# An antibody Fv against a MoaD/ThiS family protein

The target was a MoaD/ThiS family protein from Paenibacillaceae.

Target sequence, with residues cited unprefixed: MRIEASVPGLLTDCTGGRAKFPLEADTLREALDRMFSDYPLLKRHVYNENGEVRKHVLLCYNKDNIDWLDDLDIPLRPGDKLFVMQLVSGG

Starting Fv, with the heavy (H:) and light (L:) chains each numbered sequentially: VH: EVQLVQSGAEVKKPGESLRISCKGSGYIFTSEYFEWVRQMPGKGLEWMGDIFPYLSLTTYSPSFQGHVTISADKSISTAYLQWSSLKASDTAMYYCARGYVAPEEREVYWGQGTLVTVSS VL: DIVMTQTPLSLPVTPGEPASISCKSSQSLYKYLTGSRSVTWYLQKPGQSPQLLIYWVSNRASGVPDRFSGSGSGTDFTLKISRVEAEDVGVYYCQNTAGILWTFGQGTKLEIK

Modelled complex:
């Protein structure tokens, strides 16, 4: 299954200059693993040293914050969205 | 305090175009979904679709796909609902609401509504 | 689409008595989510915009009295009012807030007898 991942412009240096890029995966877990394996600097900006998503970062699958999901072995579907956002004050 | 302020009531004829607006304040506009909801006279609430303004990411209800356009202008914290050609059946109250993506907050806030009347 | 079916559609209640509203989804809303983060309830009082009552099945929004409670899982969700007051008159809506399509139930009109 091919889905589109998105990162904010501030993180495009971590993803080869691309704000949007494809991922080939069958589950959300595989998509996350592949994205961060392909872009390890992106992983450093999203996760803290305890493996938790940083407080100023949103990592979302469709309308769900990843932190709300107990099981990441979710089958991907056409049109599914995976995106990273950094929250900034006064934005 | 979070506020959603919608544009004023509209009276239009069939075939005319229209864009109504919803301006958000009191939160980071780009970090939350904006939802559009229709309520036809004497009827229930119908979810029309939404937009995540930061990415201009839109989702439409199948019932409204191709009939309306949802958009946003991040520079003025405003979401839009637009028709290229109104029909009499578009007569309804239209609400915007702020959905939720941000962590630790799941409050939903509603605009005051925009009454659209389409008649010959 | 996931269809949300409310019962009853009309609910006359004597003040001081309890009320209960059922909302059933056409398919399970919890396939991949824990903590029942799938159904939201609103009240639309006469002539007003809808207002949030309960989010994520069972959590009361700010300022909502504790006589309102929500429960449910899977396909079956319930809003309860332990003791109805005159100010509770209006139309109650459930909404699927799981996944991408956020469909509403048909509404339940609560009236004082």
């Amino acid at each position: 299954m091919r889905i589109e991942a998105s990162v904010p412009g501030l993180l495009t240096d971590c993803t080869g200059g691309r704000a949007k890029f494809p991922l080939e995966a069958d589950t959300l877990r595989e998509a996350l693993d592949r994205m961060f394996s392909d872009y390890p600097l992106l992983k450093r900006h999203v996760y803290n040293e305890n493996g938790e998503v940083r407080k100023h970062v949103l990592l979302c699958y469709n309308k769900d914050n990843i932190d709300w999901l107990d099981d990441l072995d979710i089958p991907l579907r056409p049109g599914d969205k995976l995106f990273v956002m950094q929250l900034v004050s006064g934005g | 305090e979070v506020q959603l302020v919608q544009s004023g009531a509209e009276v239009k004829k069939p075939g005319e175009s229209l864009r109504i607006s919803c301006k958000g304040s009191g939160y980071i506009f780009t970090s939350e979904y904006f939802e559009w909801v229709r309520q036809m006279p004497g009827k229930g609430l119908e979810w029309m679709g939404d937009i995540f303004p930061y990415l201009s990411l839109t989702t439409y209800s199948p019932s409204f796909q191709g009939h309306v356009t949802i958009s946003a202008d991040k520079s003025i914290s405003t979401a839009y609902l637009q028709w290229s050609s109104l029909k009499a059946s578009d007569t309804a109250m239209y609400y915007c609401a702020r959905g939720y993506v941000a962590p630790e907050e799941r409050e939903v806030y509603w605009g005051q509504g925009t009454l659209v009347t389409v008649s010959s | 689409d996931i269809v949300m079916t409310q019962t009853p559609l009309s609910l006359p209640v004597t003040p001081g008595e309890p009320a209960s509203i059922s909302c059933k989804s056409s398919q399970s809303l919890y396939k991949y989510l824990t903590g029942s983060r799938s159904v939201t309830w609103y009240l639309q009082k006469p002539g007003q915009s809808p207002q949030l009552l309960i989010y994520w099945v069972s959590n009361r929004a700010s300022g909502v009295p504790d006589r309102f409670s929500g429960s449910g899982s899977g396909t079956d969700f319930t809003l309860k009012i332990s003791r109805v007051e005159a100010e509770d008159v209006g139309v109650y809506y459930c909404q699927n807030t799981a996944g991408i399509l956020w469909t509403f139930g048909q509404g339940t009109k609560l009236e004082i007898k």

All structures and binding outcomes here were predicted by computation, and none was measured.

## 1. H:Ile28Pro and H:Tyr33Glu

The candidate with H:Ile28Pro and H:Tyr33Glu in CDR-H1 was compared with the starting Fv, and its predicted binding was judged worse. Neither molecule could be placed reliably on the target, so contacts offered no explanation. The starting Fv remained the current lead.

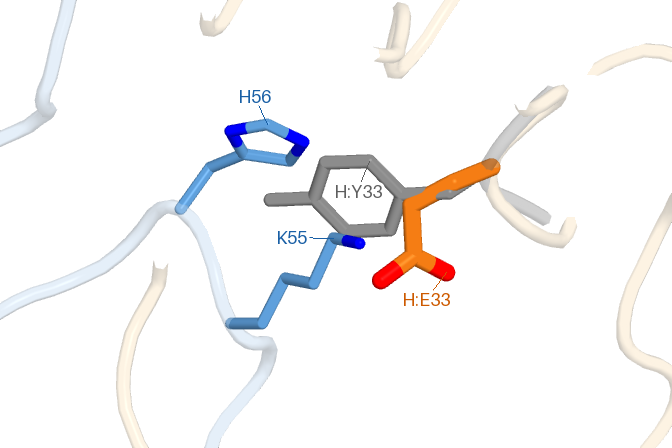
H:Tyr33Glu near target Lys55 and His56, with the old binder laid onto the new pose; in the close-ups, old side chains are gray, new ones orange and target residues blue. Dashes in these pictures mark polar contacts in a single prediction; only those that persist from model to model count as bonds in the text.

## 2. H:Ser31Arg and H:Phe52Pro

The predicted effect of H:Ser31Arg and H:Phe52Pro on binding was negative. A positive charge in CDR-H1 and a backbone constraint in CDR-H2 left the binding position uncertain, and both edits were dropped.

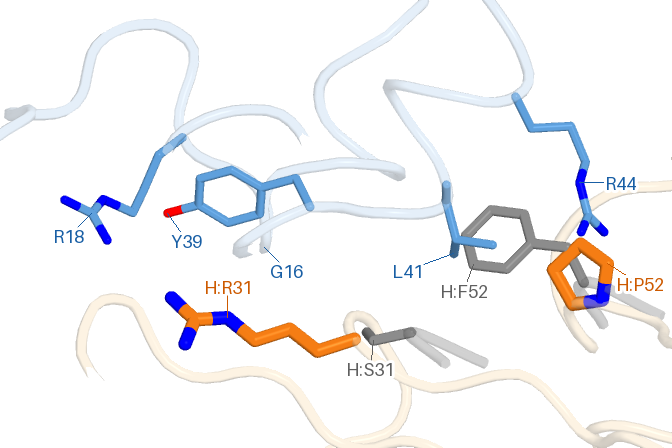
H:Ser31Arg and H:Phe52Pro with target Arg18, Tyr39, Leu41 and Arg44, the old binder laid onto the new pose.

## 3. H:Asp50Gln, H:Pro103Ile and L:Lys31Asn

Engineered into the current lead, H:Asp50Gln, H:Pro103Ile and L:Lys31Asn loosened predicted binding. These edits, in CDR-H2, CDR-H3 and CDR-L1, again gave no dependable interface to interpret, and none was kept.

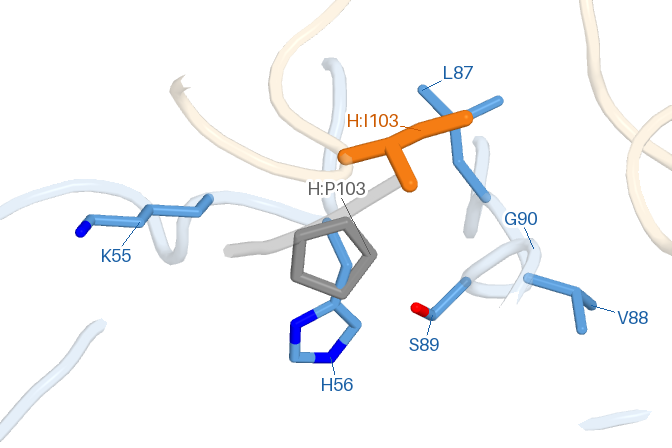
H:Pro103Ile with target Lys55, His56 and Leu87 to Gly90, the old binder laid onto the new pose.

## 4. H:Tyr33Trp, H:Val101Met and H:Pro103Arg

Applied together, H:Tyr33Trp, H:Val101Met and H:Pro103Arg were predicted to be highly beneficial for binding. A well-defined complex emerged. H:Trp33 lay against target Lys63 and Phe83, while in CDR-H3, H:Met101 met Cys60 and Phe83 and H:Arg103 rested on Leu87.

The broader ring and longer methionine plausibly covered the nonpolar face of the target's strands better, although no edit could be credited alone. This candidate became the current lead.

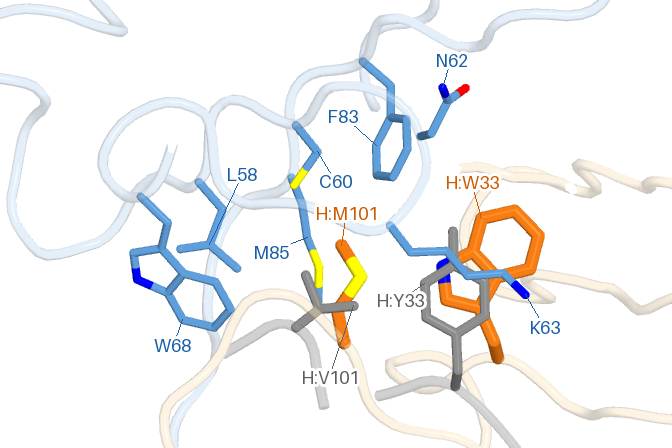
H:Tyr33Trp and H:Val101Met with target Leu58, Cys60, Lys63, Phe83 and Met85.

## 5. L:Tyr30Met and L:Tyr32Met

The candidate bearing L:Tyr30Met and L:Tyr32Met in CDR-L1 was judged worse in predicted binding and was set aside. L:Tyr32 had hydrogen-bonded to target Asp64 and lain against Trp68 and Leu69; methionine met Asp71 instead. L:Met30 lost its predecessor's faint contacts. The binder shifted, and L:Leu33 lost its backbone hydrogen bond with Trp68, suggesting a disturbance of the whole loop.

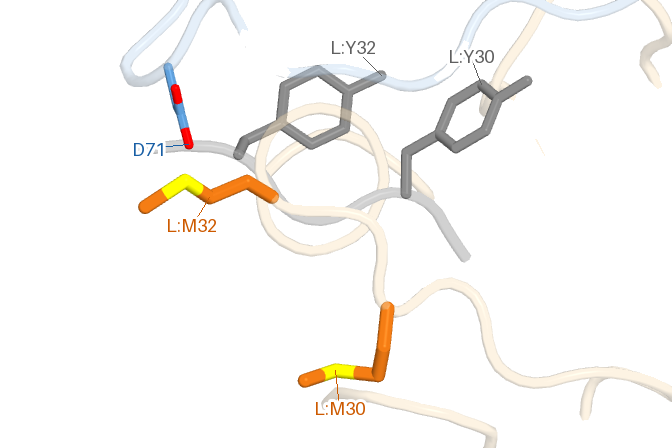
L:Tyr32Met and L:Tyr30Met with target Asp71, the old binder laid onto the new pose.

## 6. H:Phe52Ile, H:Tyr54Asp and L:Tyr32Leu

The predicted effect of H:Phe52Ile, H:Tyr54Asp and L:Tyr32Leu was about neutral, and the current lead stood. H:Ile52 kept target Phe83 but lost Met85, H:Asp54 only grazed Pro8, and L:Leu32 gave up the hydrogen bond to Asp64. The salt bridge from H:Glu35 to Lys63 also disappeared. New bonds may have compensated, from H:Thr30 to the Gln86 backbone and from H:Arg103 to Asp67.

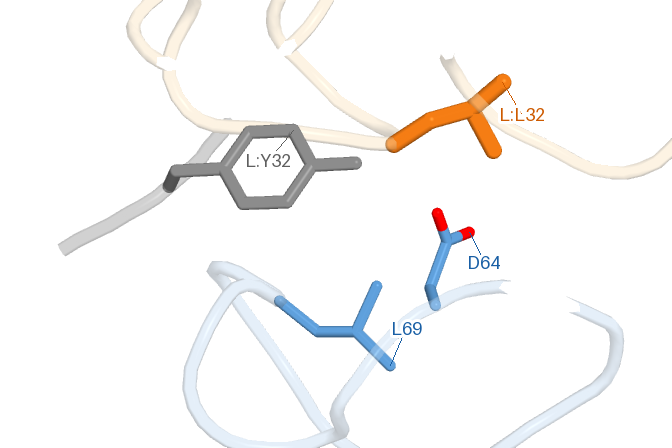
L:Tyr32Leu with target Asp64 and Leu69, the old binder laid onto the new pose.

## 7. H:Ile28Leu, L:Tyr30Ala and L:Tyr32Phe

Introducing H:Ile28Leu, L:Tyr30Ala and L:Tyr32Phe weakened predicted binding, and the edits were discarded. H:Leu28 brushed target Val88 as isoleucine had, but neither new light-chain residue held a steady contact. L:Leu33 moved from Trp68 to Tyr61 and Ile74, and H:Trp33 left Phe83. L:Lys31 also approached Arg77, a pairing of like charges that may have added to the cost.

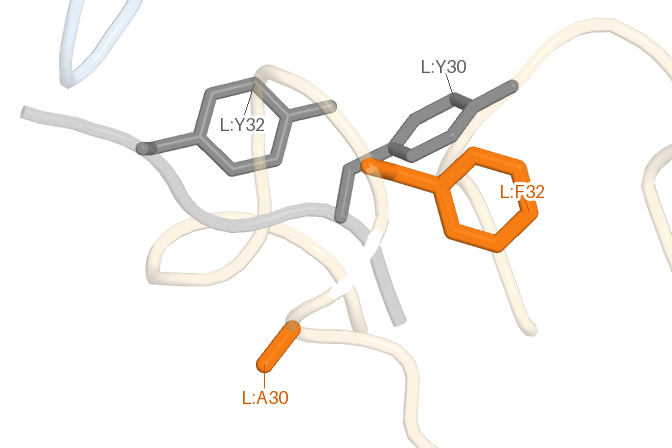
L:Tyr32Phe and L:Tyr30Ala, the old binder laid onto the new pose, with no target residue close enough to draw.

## 8. H:Glu35Lys, H:Arg103Gln and L:Ile100Tyr

In combination, H:Glu35Lys, H:Arg103Gln and L:Ile100Tyr were predicted to be severely detrimental, and were rejected. The complex lost its defined arrangement. H:Glu35 had formed a salt bridge with target Lys63, so reversing its charge probably turned attraction into repulsion. The other edits could also have contributed, since H:Arg103 had covered Leu87 and L:Ile100, in CDR-L3, had met Asn62.

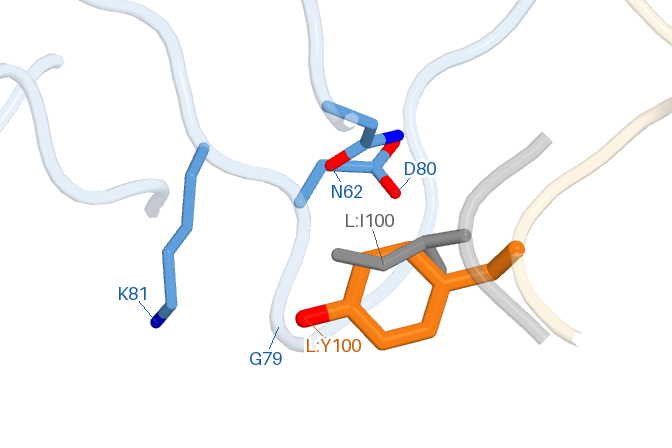
L:Ile100Tyr with target Asn62, Gly79, Asp80 and Lys81.

## 9. H:Leu55Glu and L:Gly99Gln

With H:Leu55Glu and L:Gly99Gln, predicted binding was judged far worse than that of the current lead, which was retained. H:Leu55 had lain against target Pro8 and Phe83, its backbone hydrogen-bonded to Lys20. Glutamate, a poor chemical match for those nonpolar rings, kept only Phe83. L:Gly99 had skirted Asn62 to Asp64, whereas glutamine grazed Arg77 in a displaced binder, and L:Tyr32 lost Asp64.

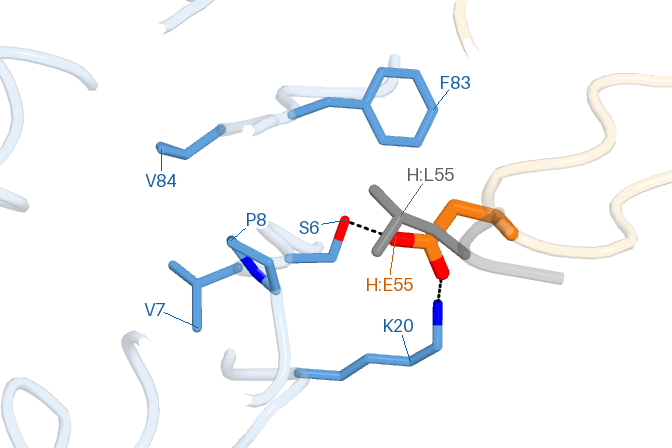
H:Leu55Glu with target Val7, Pro8, Lys20 and Phe83.

## 10. H:Arg103Trp, L:Lys31Gly and L:Trp56Leu

The computed effect of H:Arg103Trp, L:Lys31Gly and L:Trp56Leu was negative, so none was carried forward. H:Trp103 still covered target Leu87, and the visible losses lay in the light chain. L:Gly31 lacked the former backbone hydrogen bond with Asp70, and L:Tyr32 lost Asp64 and Leu69. In CDR-L2, the smaller L:Leu56 no longer reached the helical Trp68, perhaps sacrificing a useful aromatic pairing.

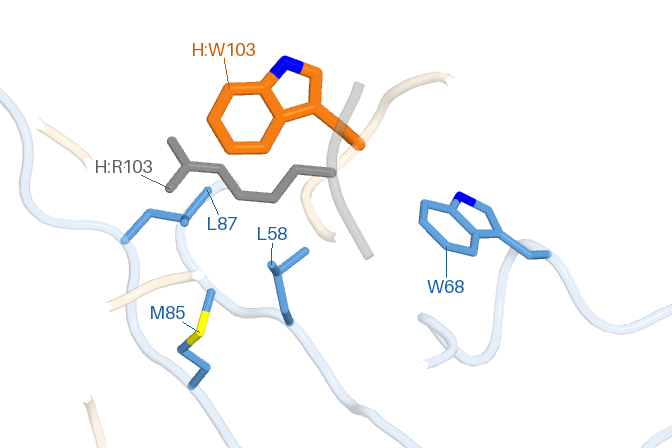
H:Arg103Trp with target Leu58, Trp68, Met85 and Leu87.

## 11. H:Leu55Ser and L:Gly99Ser

Built into the current lead, H:Leu55Ser and L:Gly99Ser sharply loosened predicted binding and were dropped. No trustworthy complex remained. As in candidate 9, a polar residue had replaced the leucine beside target Pro8 and Phe83, and a side chain had been added near the Lys63 loop. Lost hydrophobic contact, crowding or both could explain the two results.

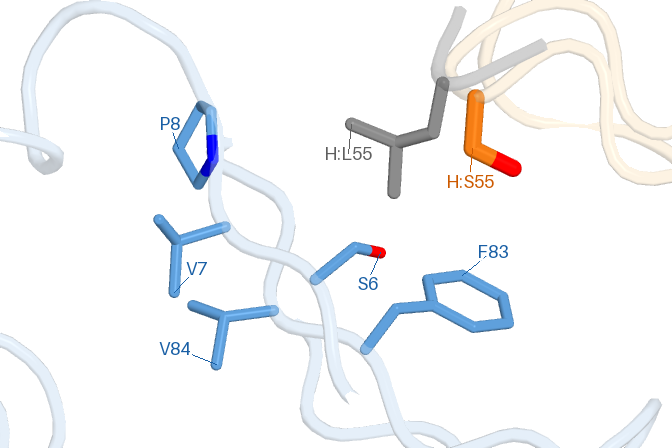
H:Leu55Ser with target Val7, Pro8, Phe83 and Val84.

## 12. H:Asp50Gln, H:Met101Tyr and L:Ile100Gln

Applied to this binder, H:Asp50Gln, H:Met101Tyr and L:Ile100Gln were predicted to be very harmful, and were not kept. The binding position again became uncertain. Glutamine could not reproduce the salt bridge from H:Asp50 to target Lys63, and a rigid tyrosine may have fitted Cys60 and Phe83 less well than methionine. The residue facing Asn62 changed too, so the causes could not be separated.

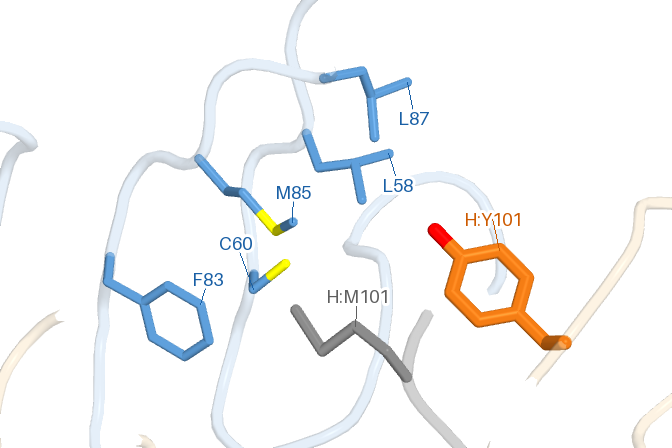
H:Met101Tyr with target Leu58, Cys60, Phe83 and Met85, the variant laid onto the earlier design's pose.

## 13. H:Ile28Thr, H:Trp33His and H:Arg103Pro

The candidate with H:Ile28Thr, H:Trp33His and H:Arg103Pro was judged worse in predicted binding and was discarded. The smaller H:His33 held neither target Lys63 nor Phe83, and H:Pro103 left Leu87 to graze Trp68. As the binder shifted, the H:Glu35 salt bridge broke and H:Phe52 left Phe83. These central losses apparently outweighed the gains, which included a backbone hydrogen bond between H:Thr28 and Gly90.

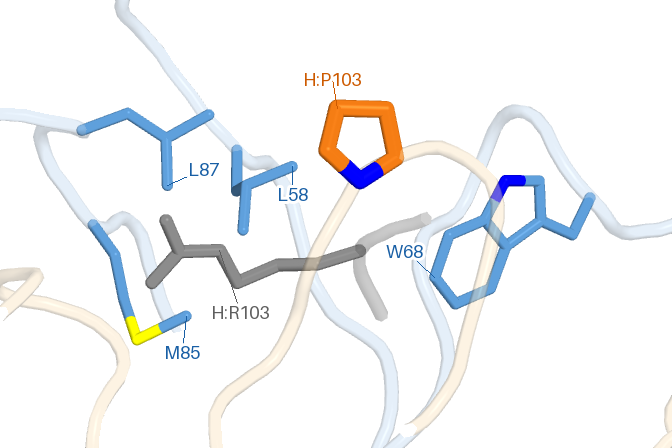
H:Arg103Pro with target Leu58, Trp68, Met85 and Leu87.

## 14. H:Ser31Asn, H:Phe52Leu and L:Leu33Tyr

The predicted effect of H:Ser31Asn, H:Phe52Leu and L:Leu33Tyr was positive, and this candidate became the current lead. H:Asn31 settled against target Met85, which serine had only brushed, while H:Leu52 kept Phe83 but released Met85. H:Met101 gained Lys63. L:Tyr33, however, lost the backbone hydrogen bond with Trp68 and only skimmed that residue and Asp70. These mixed changes did not clearly explain the gain.

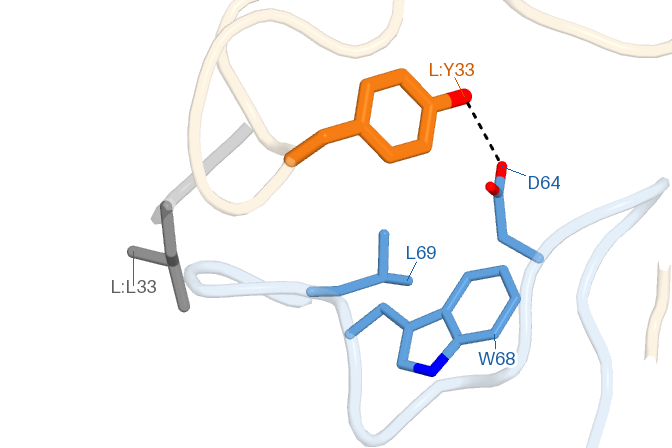
L:Leu33Tyr with target Asp64, Trp68 and Leu69, the old binder laid onto the new pose.

## 15. H:Tyr54Phe, L:Tyr33Met and L:Trp102Glu

Engineered into the current lead, H:Tyr54Phe, L:Tyr33Met and L:Trp102Glu weakened predicted binding and were set aside. H:Phe54 still met target Pro8 and Met85 but, lacking a hydroxyl, lost the hydrogen bond to the Gln86 backbone. L:Met33 found Leu69, and L:Glu102 turned a slight contact with Lys63 into a salt bridge. That lysine already had acidic partners, so another may have added little.

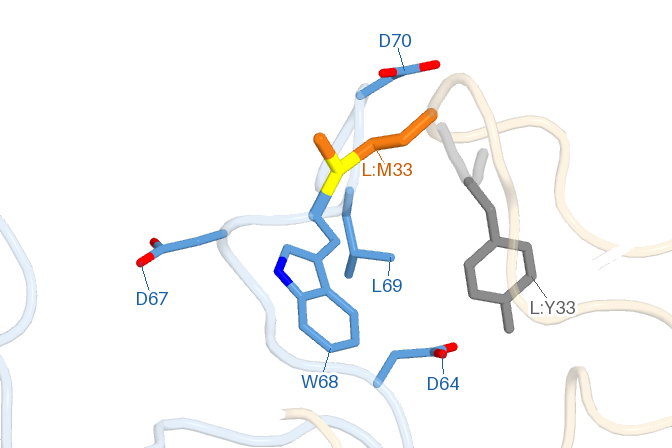
L:Tyr33Met with target Asp64, Trp68, Leu69 and Asp70.

## 16. H:Tyr54Gln and H:Thr58Ile

Together, H:Tyr54Gln and H:Thr58Ile in CDR-H2 were predicted to be beneficial, and the candidate became the current lead. H:Gln54 gave up target Met85 but kept Pro8 and the hydrogen bond to the Gln86 backbone. H:Ile58 lost a backbone hydrogen bond to Lys81, and H:Met101 left Cys60 and Lys63.

Meanwhile, H:Leu52 reached Met85, H:Ile28 closed on Val88, and H:Asn31 hydrogen-bonded to the Val88 backbone. The slimmer glutamine may have let the heavy chain settle against the target's tail, although neither edit was tested alone.

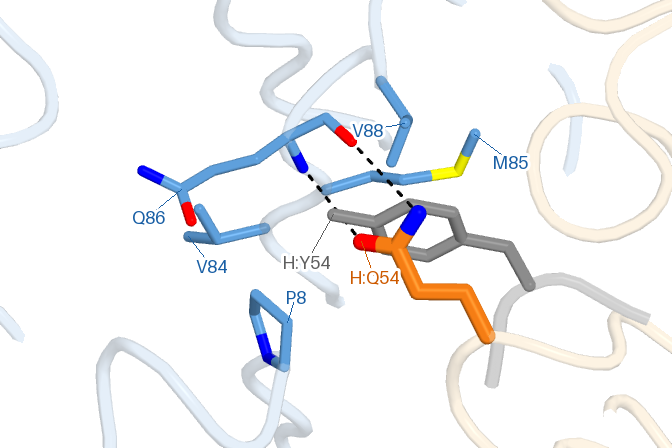
H:Tyr54Gln with target Pro8, Met85, Gln86 and Val88.

## 17. H:Ile28Thr and H:Glu105Lys

The candidate carrying H:Ile28Thr and H:Glu105Lys was judged worse in predicted binding and was not adopted. H:Ile28 had spanned target Val88 to Gly90; the shorter threonine met only Val88, though it hydrogen-bonded to that backbone. H:105 made no lasting contact with either charge, but nearby H:Ala102 lost Asp64 and its backbone hydrogen bond to Asn65. The charge reversal may have acted indirectly through CDR-H3.

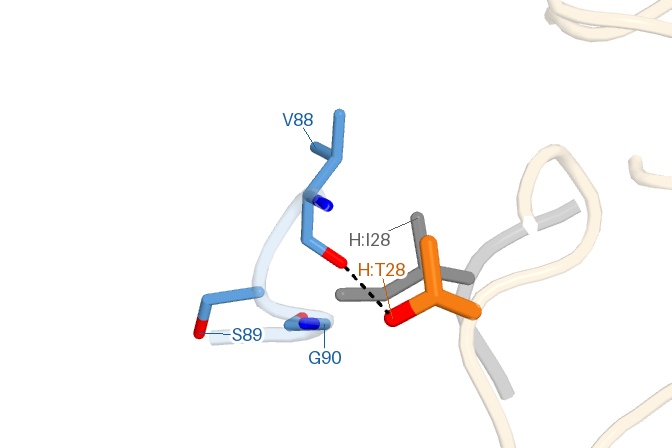
H:Ile28Thr with target Val88, Ser89 and Gly90.

## 18. L:Lys31Glu and L:Tyr32Phe

The predicted effect of L:Lys31Glu and L:Tyr32Phe was about neutral, leaving the current lead in place. L:31 had no steady partner before or after. L:Phe32 lost the tyrosine's contact with target Ile74 and H:Gln54 left Pro8, while L:Tyr33 gained Leu69. L:Tyr32 had already ceased to bond with Asp64, so its hydroxyl probably mattered little here.

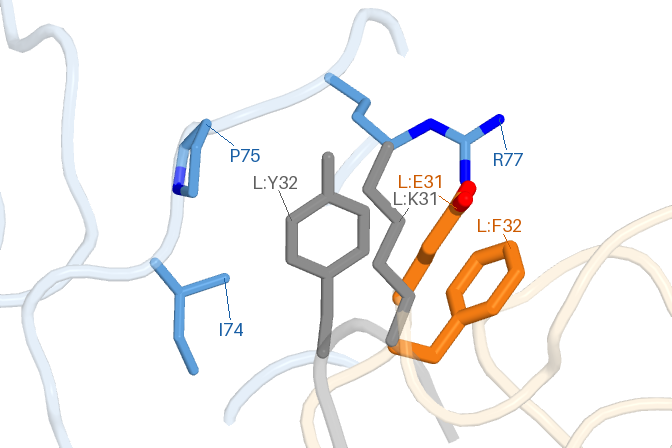
L:Tyr32Phe and L:Lys31Glu with target Ile74, Pro75 and Arg77.

## What the target asks of a binder

Candidate 16 was the best overall, with a confidently modelled interface and far better predicted binding than the starting Fv. It carried H:Ser31Asn, H:Tyr33Trp, H:Phe52Leu, H:Tyr54Gln, H:Thr58Ile, H:Val101Met, H:Pro103Arg and L:Leu33Tyr.

Final sequence: VH: EVQLVQSGAEVKKPGESLRISCKGSGYIFTNEWFEWVRQMPGKGLEWMGDILPQLSLITYSPSFQGHVTISADKSISTAYLQWSSLKASDTAMYYCARGYMAREEREVYWGQGTLVTVSS VL: DIVMTQTPLSLPVTPGEPASISCKSSQSLYKYYTGSRSVTWYLQKPGQSPQLLIYWVSNRASGVPDRFSGSGSGTDFTLKISRVEAEDVGVYYCQNTAGILWTFGQGTKLEIK

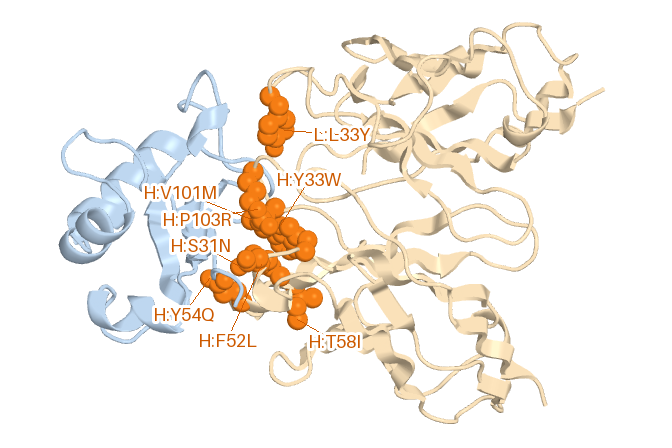
The whole final complex, with the target pale blue, the binder pale orange and side chains that differ from the start as orange spheres.

Because edits always came in groups, preferences at single positions remained inferences. The predictions favored hydrophobic cover for target Phe83 and its surroundings, including Pro8, Leu58 and Met85. This came from a large aromatic at H:33, a flexible methionine at H:101 and leucines at H:52, H:55 and H:57. Beside this patch, they favored acids at H:35 and H:50 to pair with Lys63.

Along the target's tail, the predictions favored hydrogen-bond donors at H:54 and H:31 for the Gln86 and Val88 backbones, isoleucine at H:28, and the long arginine at H:103 against Leu87. In the light chain, they favored keeping L:Trp56 against Trp68 and L:Ile100 against Asn62, while L:31 and L:32 tolerated some change.

The choices to avoid, on these predictions, were removing or reversing the charges facing Lys63, shrinking H:Trp33, and combining a polar H:55 with a side chain at L:99. A new salt bridge or hydrogen bond was not in itself enough to improve predicted binding.